Researcher: This site on thioredoxin-dependent peroxiredoxin mixes lysines and an arginine with exposed backbone and nonpolar patches, much of it on loops. A binder has to reconcile charge, hydrogen bonding and shape on one uneven surface.

The target sequence is: MVEVGKKAPDFVLPDADGRQVSLSDFLGKNVVLYFYPKDNTPGCTKEAVAFRDSIKTIEDKNAVVIGISLDDEASHRKFIEKYSLPFVLLSDKEAKVSTEYGVYKEKNMYGKKKMGIERSTFIIDSKGIVRKIFRKVKVDGHVDQVLKALDEIKEGV

The starting minibinder, 87 residues long, is: MSRAKRVVERMMRKSEGHPEDQRRYIERKARRIIRHIDNEEYDEAIDIVVDLLVEDNEDFEEELKELVRALVELRAEKEAEEGGGSQ

Predicted complex (target, then binder):
Amino acid sequence: MVEVGKKAPDFVLPDADGRQVSLSDFLGKNVVLYFYPKDNTPGCTKEAVAFRDSIKTIEDKNAVVIGISLDDEASHRKFIEKYSLPFVLLSDKEAKVSTEYGVYKEKNMYGKKKMGIERSTFIIDSKGIVRKIFRKVKVDGHVDQVLKALDEIKEGV
Amino acid sequence: MSRAKRVVERMMRKSEGHPEDQRRYIERKARRIIRHIDNEEYDEAIDIVVDLLVEDNEDFEEELKELVRALVELRAEKEAEEGGGSQ
């Protein structure tokens, strides 16, 4: 179970170029790890663009952005290119990491059972410790919430 | 025109304020929903609306919820007409 104050579970997932990327590759930096439902939808595009437009401010807080969705590498490559996204998108095609982070959920709606990603963001400090969890994220105003959470991290190292 | 189709049309008009690829995506799904409504395939139409809700189409959440409720009503009315009251 992913909890504030505990080490974030490590993982290895492919980026848009097929390179295997692990969470532990980013030790030494704060990580904005966000999970989103699907490339190219209105909400997911708005969220990605908002992170893009704030990327300099995020980097000034010693942080990187990593996005995870169930989309494959080719879809991520197109999404990155279309919107000039300056951060890593990782493909969790079997939903293994999304399940471990508790964001891949069954929804039973109107007699239809569908699995899906609940929009969520994890703020992980430079030692890999979870410092903040945002669940059921609403895109409007979310990047400001992320920036505030990064400011609240007290970097001792 | 049924309430369900009026909601779909409202959803398509709302999409005109979105980037072109997103507008086209919404329009493509809307056309499939209308085709299913016209064929009285309400369960199939509901499936598409639920997919859109799961994909977190936040800007359309209110329309999608209204639409699925209307489709559920149409499905129930069809089932009652086809003798869904046996048992």
């Amino acid at each position: 179970m992913v909890e504030v104050g505990k080490k974030a579970p490590d993982f290895v997932l492919p980026d848009a170029d097929g390179r295997q990327v692990s969470l532990s590759d980013f030790l030494g930096k704060n990580v904005v790890l966000y999970f989103y439902p699907k490339d190219n939808t209105p909400g997911c595009t708005k969220e990605a663009v908002a992170f893009r437009d704030s990327i300099k401010t995020i980097e000034d807080k010693n942080a990187v952005v990593i996005g995870i969705s169930l989309d494959d590498e080719a879809s991520h490559r197109k999404f990155i290119e279309k919107y000039s996204l300056p951060f890593v998108l990782l493909s969790d095609k079997e939903a293994k990491v999304s399940t471990e982070y508790g964001v891949y959920k069954e929804k039973n709606m109107y007699g239809k059972k569908k699995m899906g990603i609940e929009r969520s963001t994890f703020i992980i400090d430079s030692k890999g410790i979870v410092r903040k969890i945002f669940r059921k994220v609403k895109v409007d105003g979310h990047v400001d919430q992320v920036l505030k959470a990064l400011d609240e991290i007290k970097e001792g190292v | 025109m049924s309430r369900a189709k009026r909601v779909v049309e409202r959803m398509m008009r709302k999409s005109e304020g979105h980037p072109e690829d997103q507008r086209r995506y919404i329009e493509r799904k809307a056309r499939r929903i209308i085709r299913h409504i016209d064929n009285e395939e309400y369960d199939e139409a509901i499936d598409i609306v639920v997919d859109l809700l799961v994909e977190d189409n936040e800007d359309f959440e209110e329309e999608l919820k209204e639409l699925v409720r209307a489709l559920v009503e149409l499905r129930a009315e069809k089932e009652a007409e086809e003798g869904g009251g046996s048992q």

Modeller: Every structure and binding change here is a computational prediction, not an observation. Each variant is compared with the incumbent, the best design so far.

Researcher: Binder K65, in helix 4, has no steady target contact. Does binding survive K65H intact?

Modeller: Yes, and it is predicted to improve. Histidine packs against target Y110 and hydrogen-bonds to it, which plausibly outweighs losing the salt bridge between binder E61 and target K138. This variant becomes the incumbent.

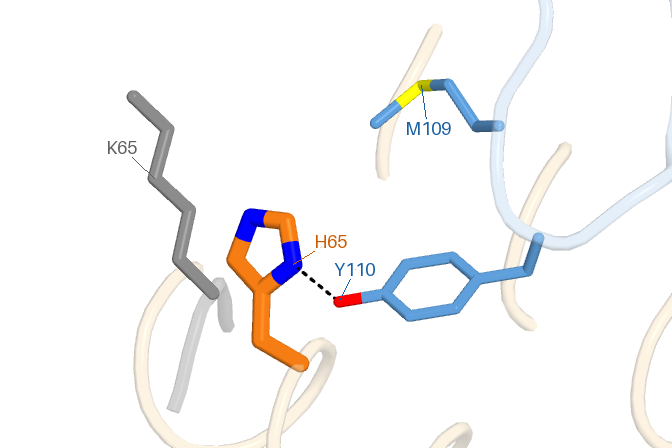
K65H beside target M109 and Y110, with the old side chain gray, the new one orange and target residues blue. Dashes in these pictures mark polar contacts in a single prediction; only those that persist from model to model count as bonds in the text.

Researcher: Binder E55, in helix 3, rests against target K38. Does E55Y send binding up, down, or leave it flat?

Modeller: Flat, by prediction. Tyrosine touches target P37, K38 and T41, but binder Q22 loses its hydrogen bond to the target's N40 backbone. Gains and losses may cancel, and E55 stays.

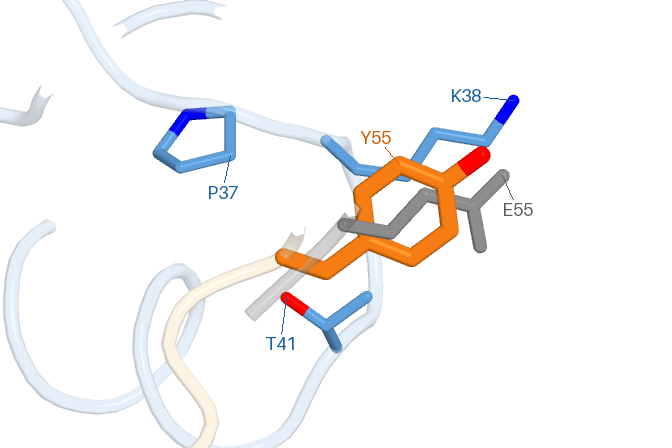
E55Y with target P37, K38 and T41.

Researcher: S86, in the binder's tail, makes no lasting target contact. Can S86G out-bind the incumbent?

Modeller: No, they tie in the model. Glycine is also away from the target, and the mutation is not kept.

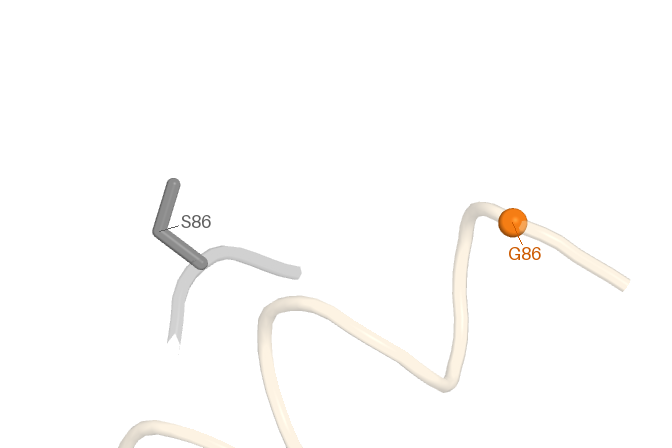
S86G, with the old binder laid onto the new pose and no target residue close enough to draw.

Researcher: Binder loop residue D59 touches target P42. Should I prioritize D59A when choosing binders to make?

Modeller: There is no particular reason to, as predicted binding is unchanged. Alanine still touches that proline, suggesting the carboxylate adds little. D59 stays.

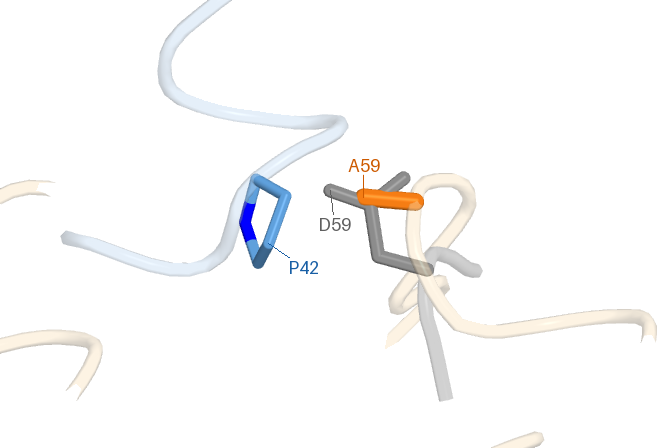
D59A next to target P42.

Researcher: Binder D47, in helix 3, forms a salt bridge with target K114. Describe how D47L binds compared with the incumbent.

Modeller: It is predicted to bind far more weakly, so D47 stays. The model cannot place this variant reliably, leaving its contacts unknown. Leucine cannot pair with a lysine's charge, which is a likely cause.

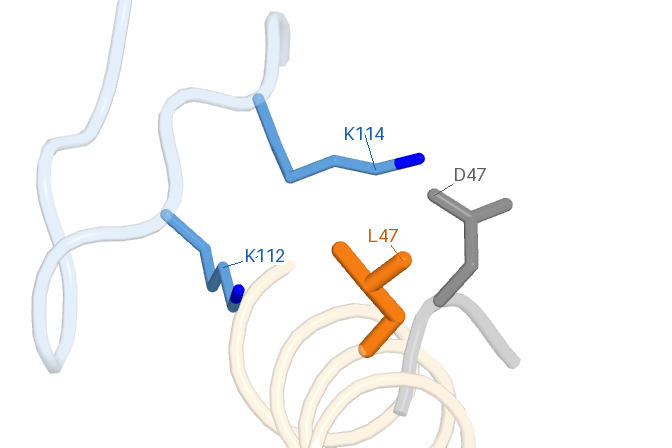
D47L with target K112 and K114.

Researcher: Binder Q22, in helix 2, touches target N40 and P42 and hydrogen-bonds to T45 and the N40 backbone. Could Q22N cost the binder some grip?

Modeller: No, the predicted grip tightens greatly, and Q22N joins the incumbent. Asparagine keeps those hydrogen bonds and packs against target P42 and T45. Binder P19, Y25 and I26 now meet target Y83, T41 and P42, respectively. The shorter amide may let this whole stretch settle closer.

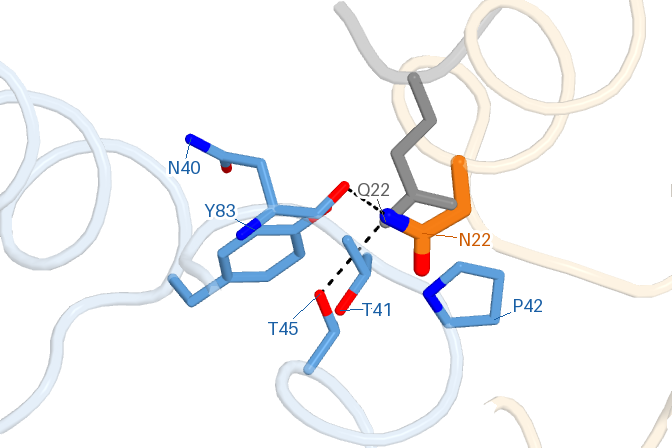
Q22N among target N40, T41, P42, T45 and Y83.

Researcher: Binder N22 now holds those hydrogen bonds to target N40 and T45. Does binding survive N22M intact?

Modeller: No, it weakens in the prediction. Methionine still lies against target P42 and T45, but the hydrogen bonds vanish. Packing alone apparently cannot replace them, so N22 stays.

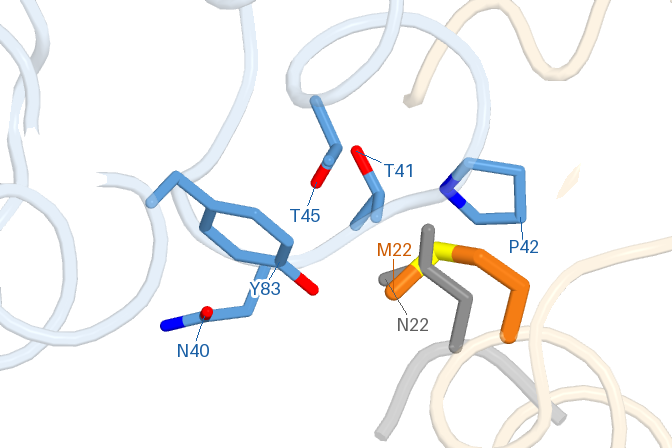
N22M among target N40, T41, P42, T45 and Y83.

Researcher: Binder loop residue E58 touches target K138 and V139, hydrogen-bonds to the V139 backbone and sits near target D140. Up, down, or flat for E58Q?

Modeller: Up, by prediction, and E58Q is carried forward. Glutamine hydrogen-bonds to the backbone of target V137 and V139 and still touches K138. Removing the charge probably eases repulsion from target D140, and an amide can donate hydrogen bonds as well as accept them.

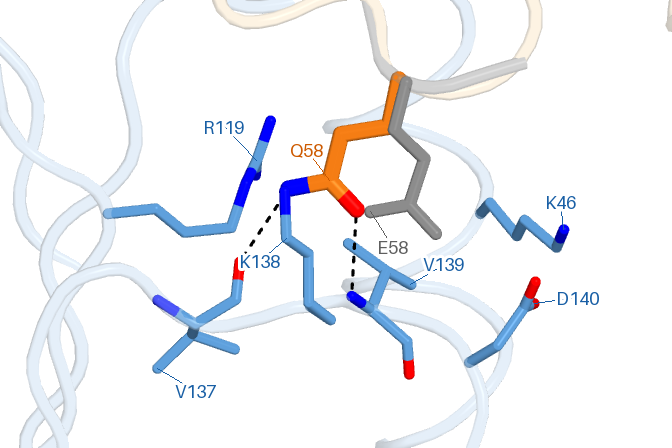
E58Q with target K46, R119, V137, K138, V139 and D140.

Researcher: Binder D51, in helix 3, lies against target K114 and forms a salt bridge with it. Can D51N out-bind the incumbent?

Modeller: No, the prediction is a tie. Asparagine hydrogen-bonds to the same lysine, which may suffice with binder D47 supplying charge nearby. D51 stays.

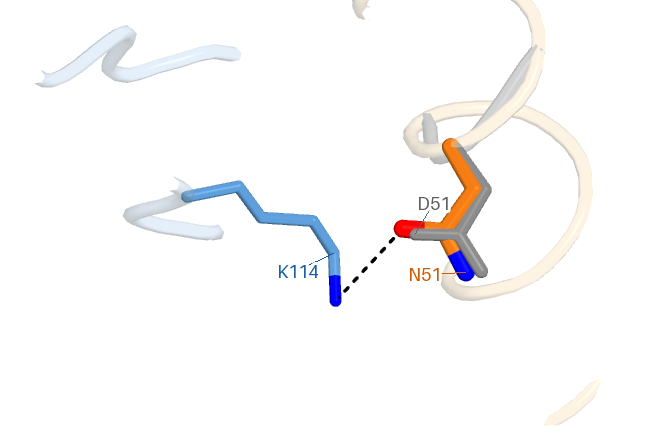
D51N beside target K114.

Researcher: Binder D43, also in helix 3, pairs its charge with target K112. Should I prioritize D43W?

Modeller: Not especially, since computed binding is about the same. Tryptophan lies against target G111 and K112, perhaps making up for the salt bridge with surface contact. The incumbent stands.

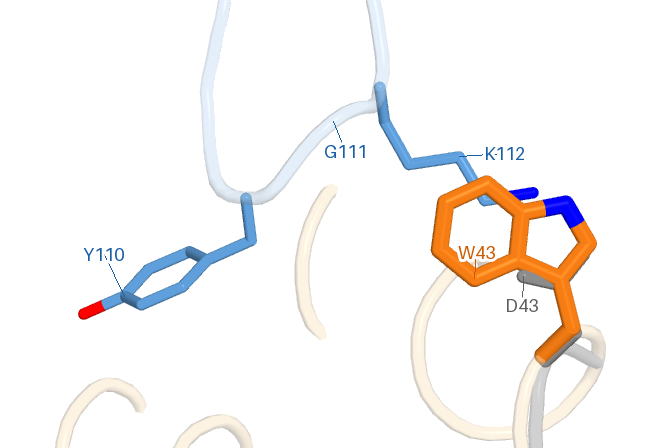
D43W with target Y110, G111 and K112.

Researcher: Binder E9, in helix 1, has no stable partner on the target. How does E9A compare with the incumbent?

Modeller: It is expected to bind about equally. Alanine finds no partner either, so the interface probably feels little change. E9 stays.

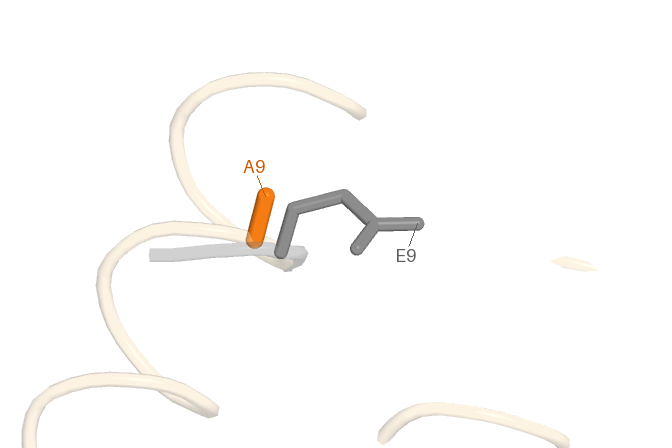
E9A, with no target residue near enough to show.

Researcher: Binder E27, in helix 2, also lacks a steady target contact. Could E27F loosen the grip?

Modeller: No, the modelled grip stays as before. The ring makes no lasting contact, and added hydrophobic surface presumably needs something to cover. E27 stays.

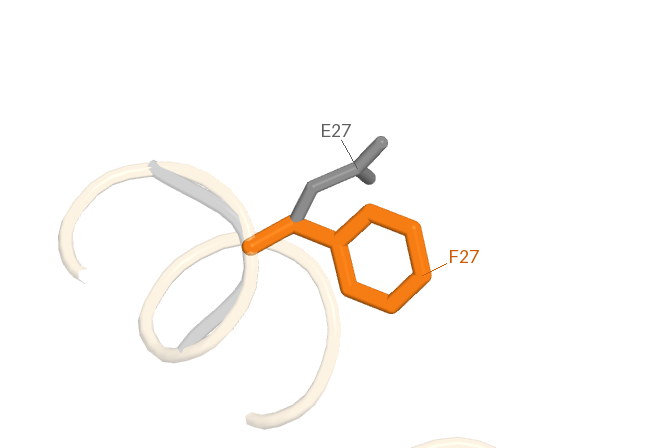
E27F, with no target residue in drawing range.

Researcher: Binder N22 packs against target P42 and T45 and hydrogen-bonds to T45 and the N40 backbone. Does binding survive N22V intact?

Modeller: No, it is predicted to weaken, and N22 remains. Valine retains only the contact with target P42. Taken with methionine and glutamine, this suggests the position needs both hydrogen bonding and a short reach.

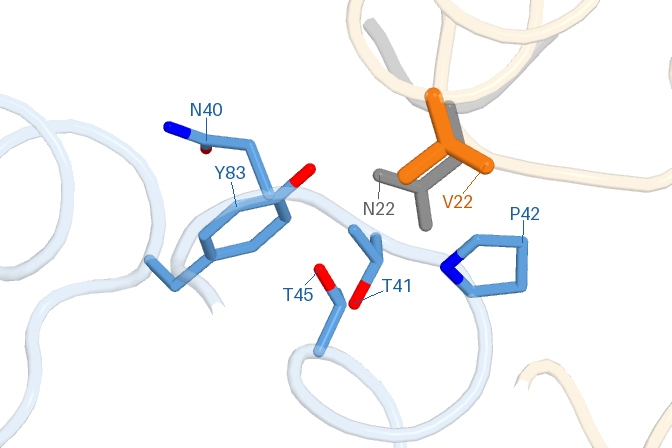
N22V among target N40, T41, P42, T45 and Y83.

Researcher: Binder loop residue P19 leans on target Y83. Up, down, or flat for P19S?

Modeller: Flat, in the model. Serine keeps that contact and adds a hydrogen bond to the tyrosine, while binder D21 and N22 gain hydrogen bonds to target N40. Binder V50, however, loses touch with target M109. Surface hydrogen bonds compete with water, so these may add little. P19 stays.

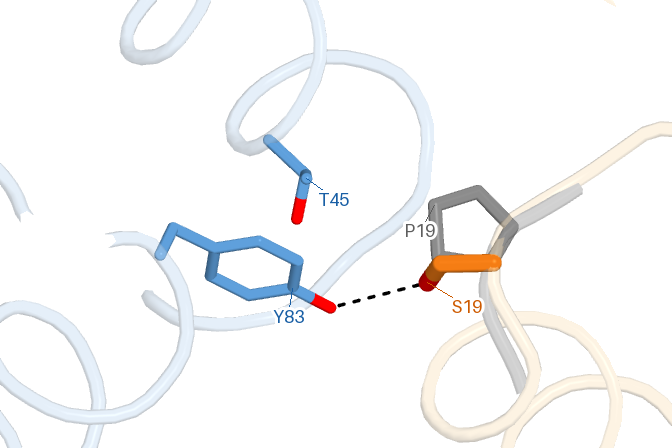
P19S with target T45 and Y83.

Researcher: Binder V68, in helix 4, sits against target Y110. Can V68A out-bind the incumbent?

Modeller: Yes, it is predicted to, and it becomes the incumbent. Alanine still touches target Y110, binder R69 now reaches that ring too, and binder D21 gains a hydrogen bond to target Y83. A smaller side chain may let the ring nestle closer to helix 4.

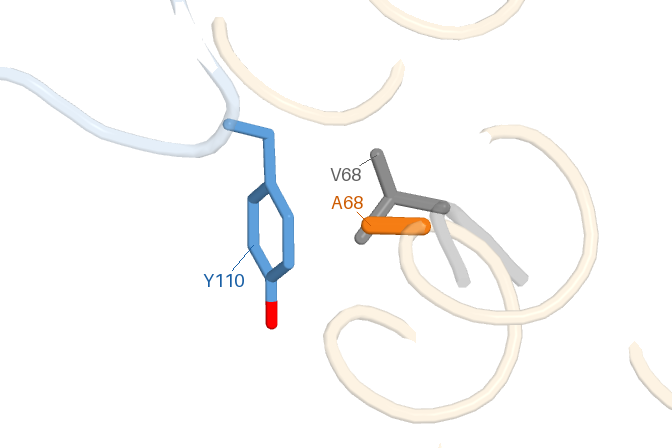
V68A beside target Y110.

Researcher: Binder loop residue N57 only grazes target T41, P42 and G43. Does N57W deserve priority?

Modeller: No particular priority, as predicted binding holds level. Tryptophan rests on target P42, but binder D21 loses its hydrogen bond to target Y83, possibly an even trade. N57 stays.

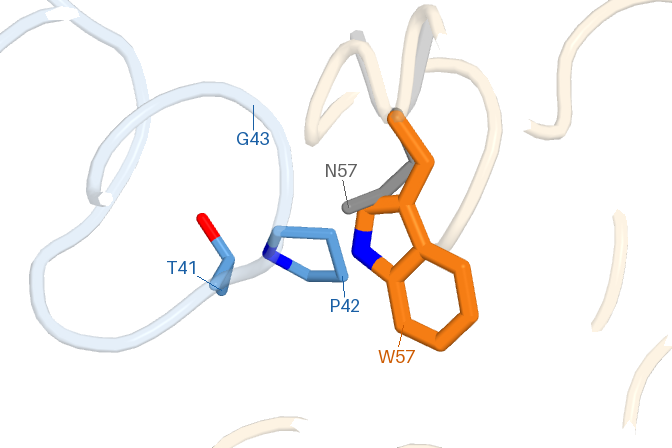
N57W with target T41, P42 and G43.

Researcher: Binder D21, in helix 2, hydrogen-bonds to target N40 and Y83 and touches K82. Describe how D21R compares with the incumbent.

Modeller: Its computed binding is much the same, so D21 stays. Arginine merely rests against target N40. The contacts do not explain why losing the hydrogen bonds is tolerated.

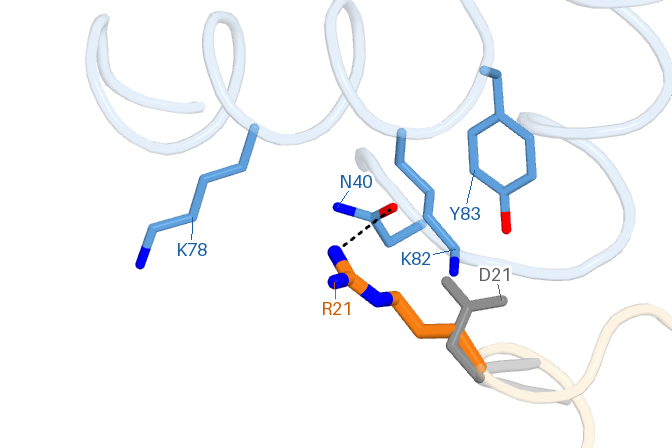
D21R with target N40, K78, K82 and Y83.

Researcher: Binder E77, in helix 4, has no persistent target contact. Could E77K cost some grip?

Modeller: No, the predicted grip is unchanged. Lysine makes no steady contact either, and the reversed charge is probably too distant to matter. E77 stays.

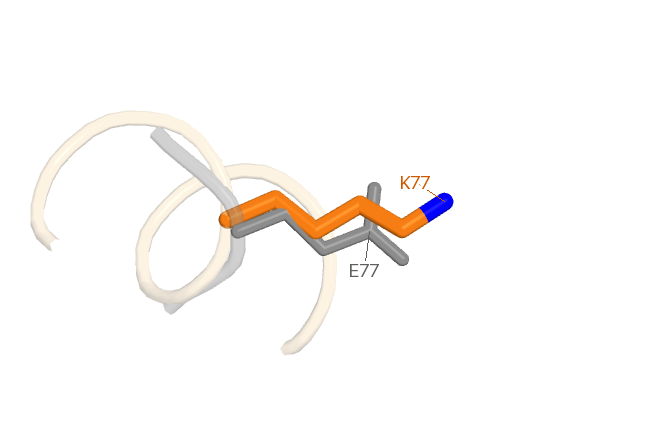
E77K, with no target residue close enough to appear.

Researcher: Which design is best overall?

Modeller: The one carrying K65H, Q22N, E58Q and V68A. It is predicted to bind far better than the start, and its interface is modelled with confidence.

Its sequence is: MSRAKRVVERMMRKSEGHPEDNRRYIERKARRIIRHIDNEEYDEAIDIVVDLLVEDNQDFEEELHELARALVELRAEKEAEEGGGSQ

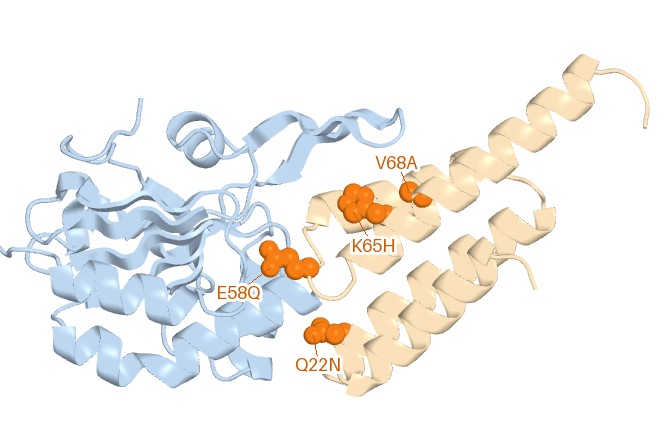
The whole final complex, with the target pale blue, the binder pale orange and side chains that differ from the start as orange spheres.

Researcher: What does this target want from a binder?

Modeller: The predictions favor an acidic helix 3 facing target K112 and K114. Aspartate at binder position 47 appears especially important, whereas 43 tolerates tryptophan and 51 tolerates asparagine. Alongside them, binder I46, V50, L53 and V54 cover the target stretch from K107 to K114, and binder D56 pairs with target R119, though no variant tests those positions.

They also favor amides where the target offers backbone. Asparagine at binder position 22 fits target N40, P42 and T45, and neutral glutamine at binder 58 meets target V137 and V139 beside the acidic D140. Around target Y110, the preference is for a side chain that both packs and hydrogen-bonds, histidine, at binder 65, and a small alanine at 68.

The predictions argue against leucine at binder 47, nonpolar side chains or the longer amide at 22, and negative charge at 58. Aromatic bulk at 43, 55 or 57 brings no predicted gain, and neither do the mutations that remain out of the target's reach.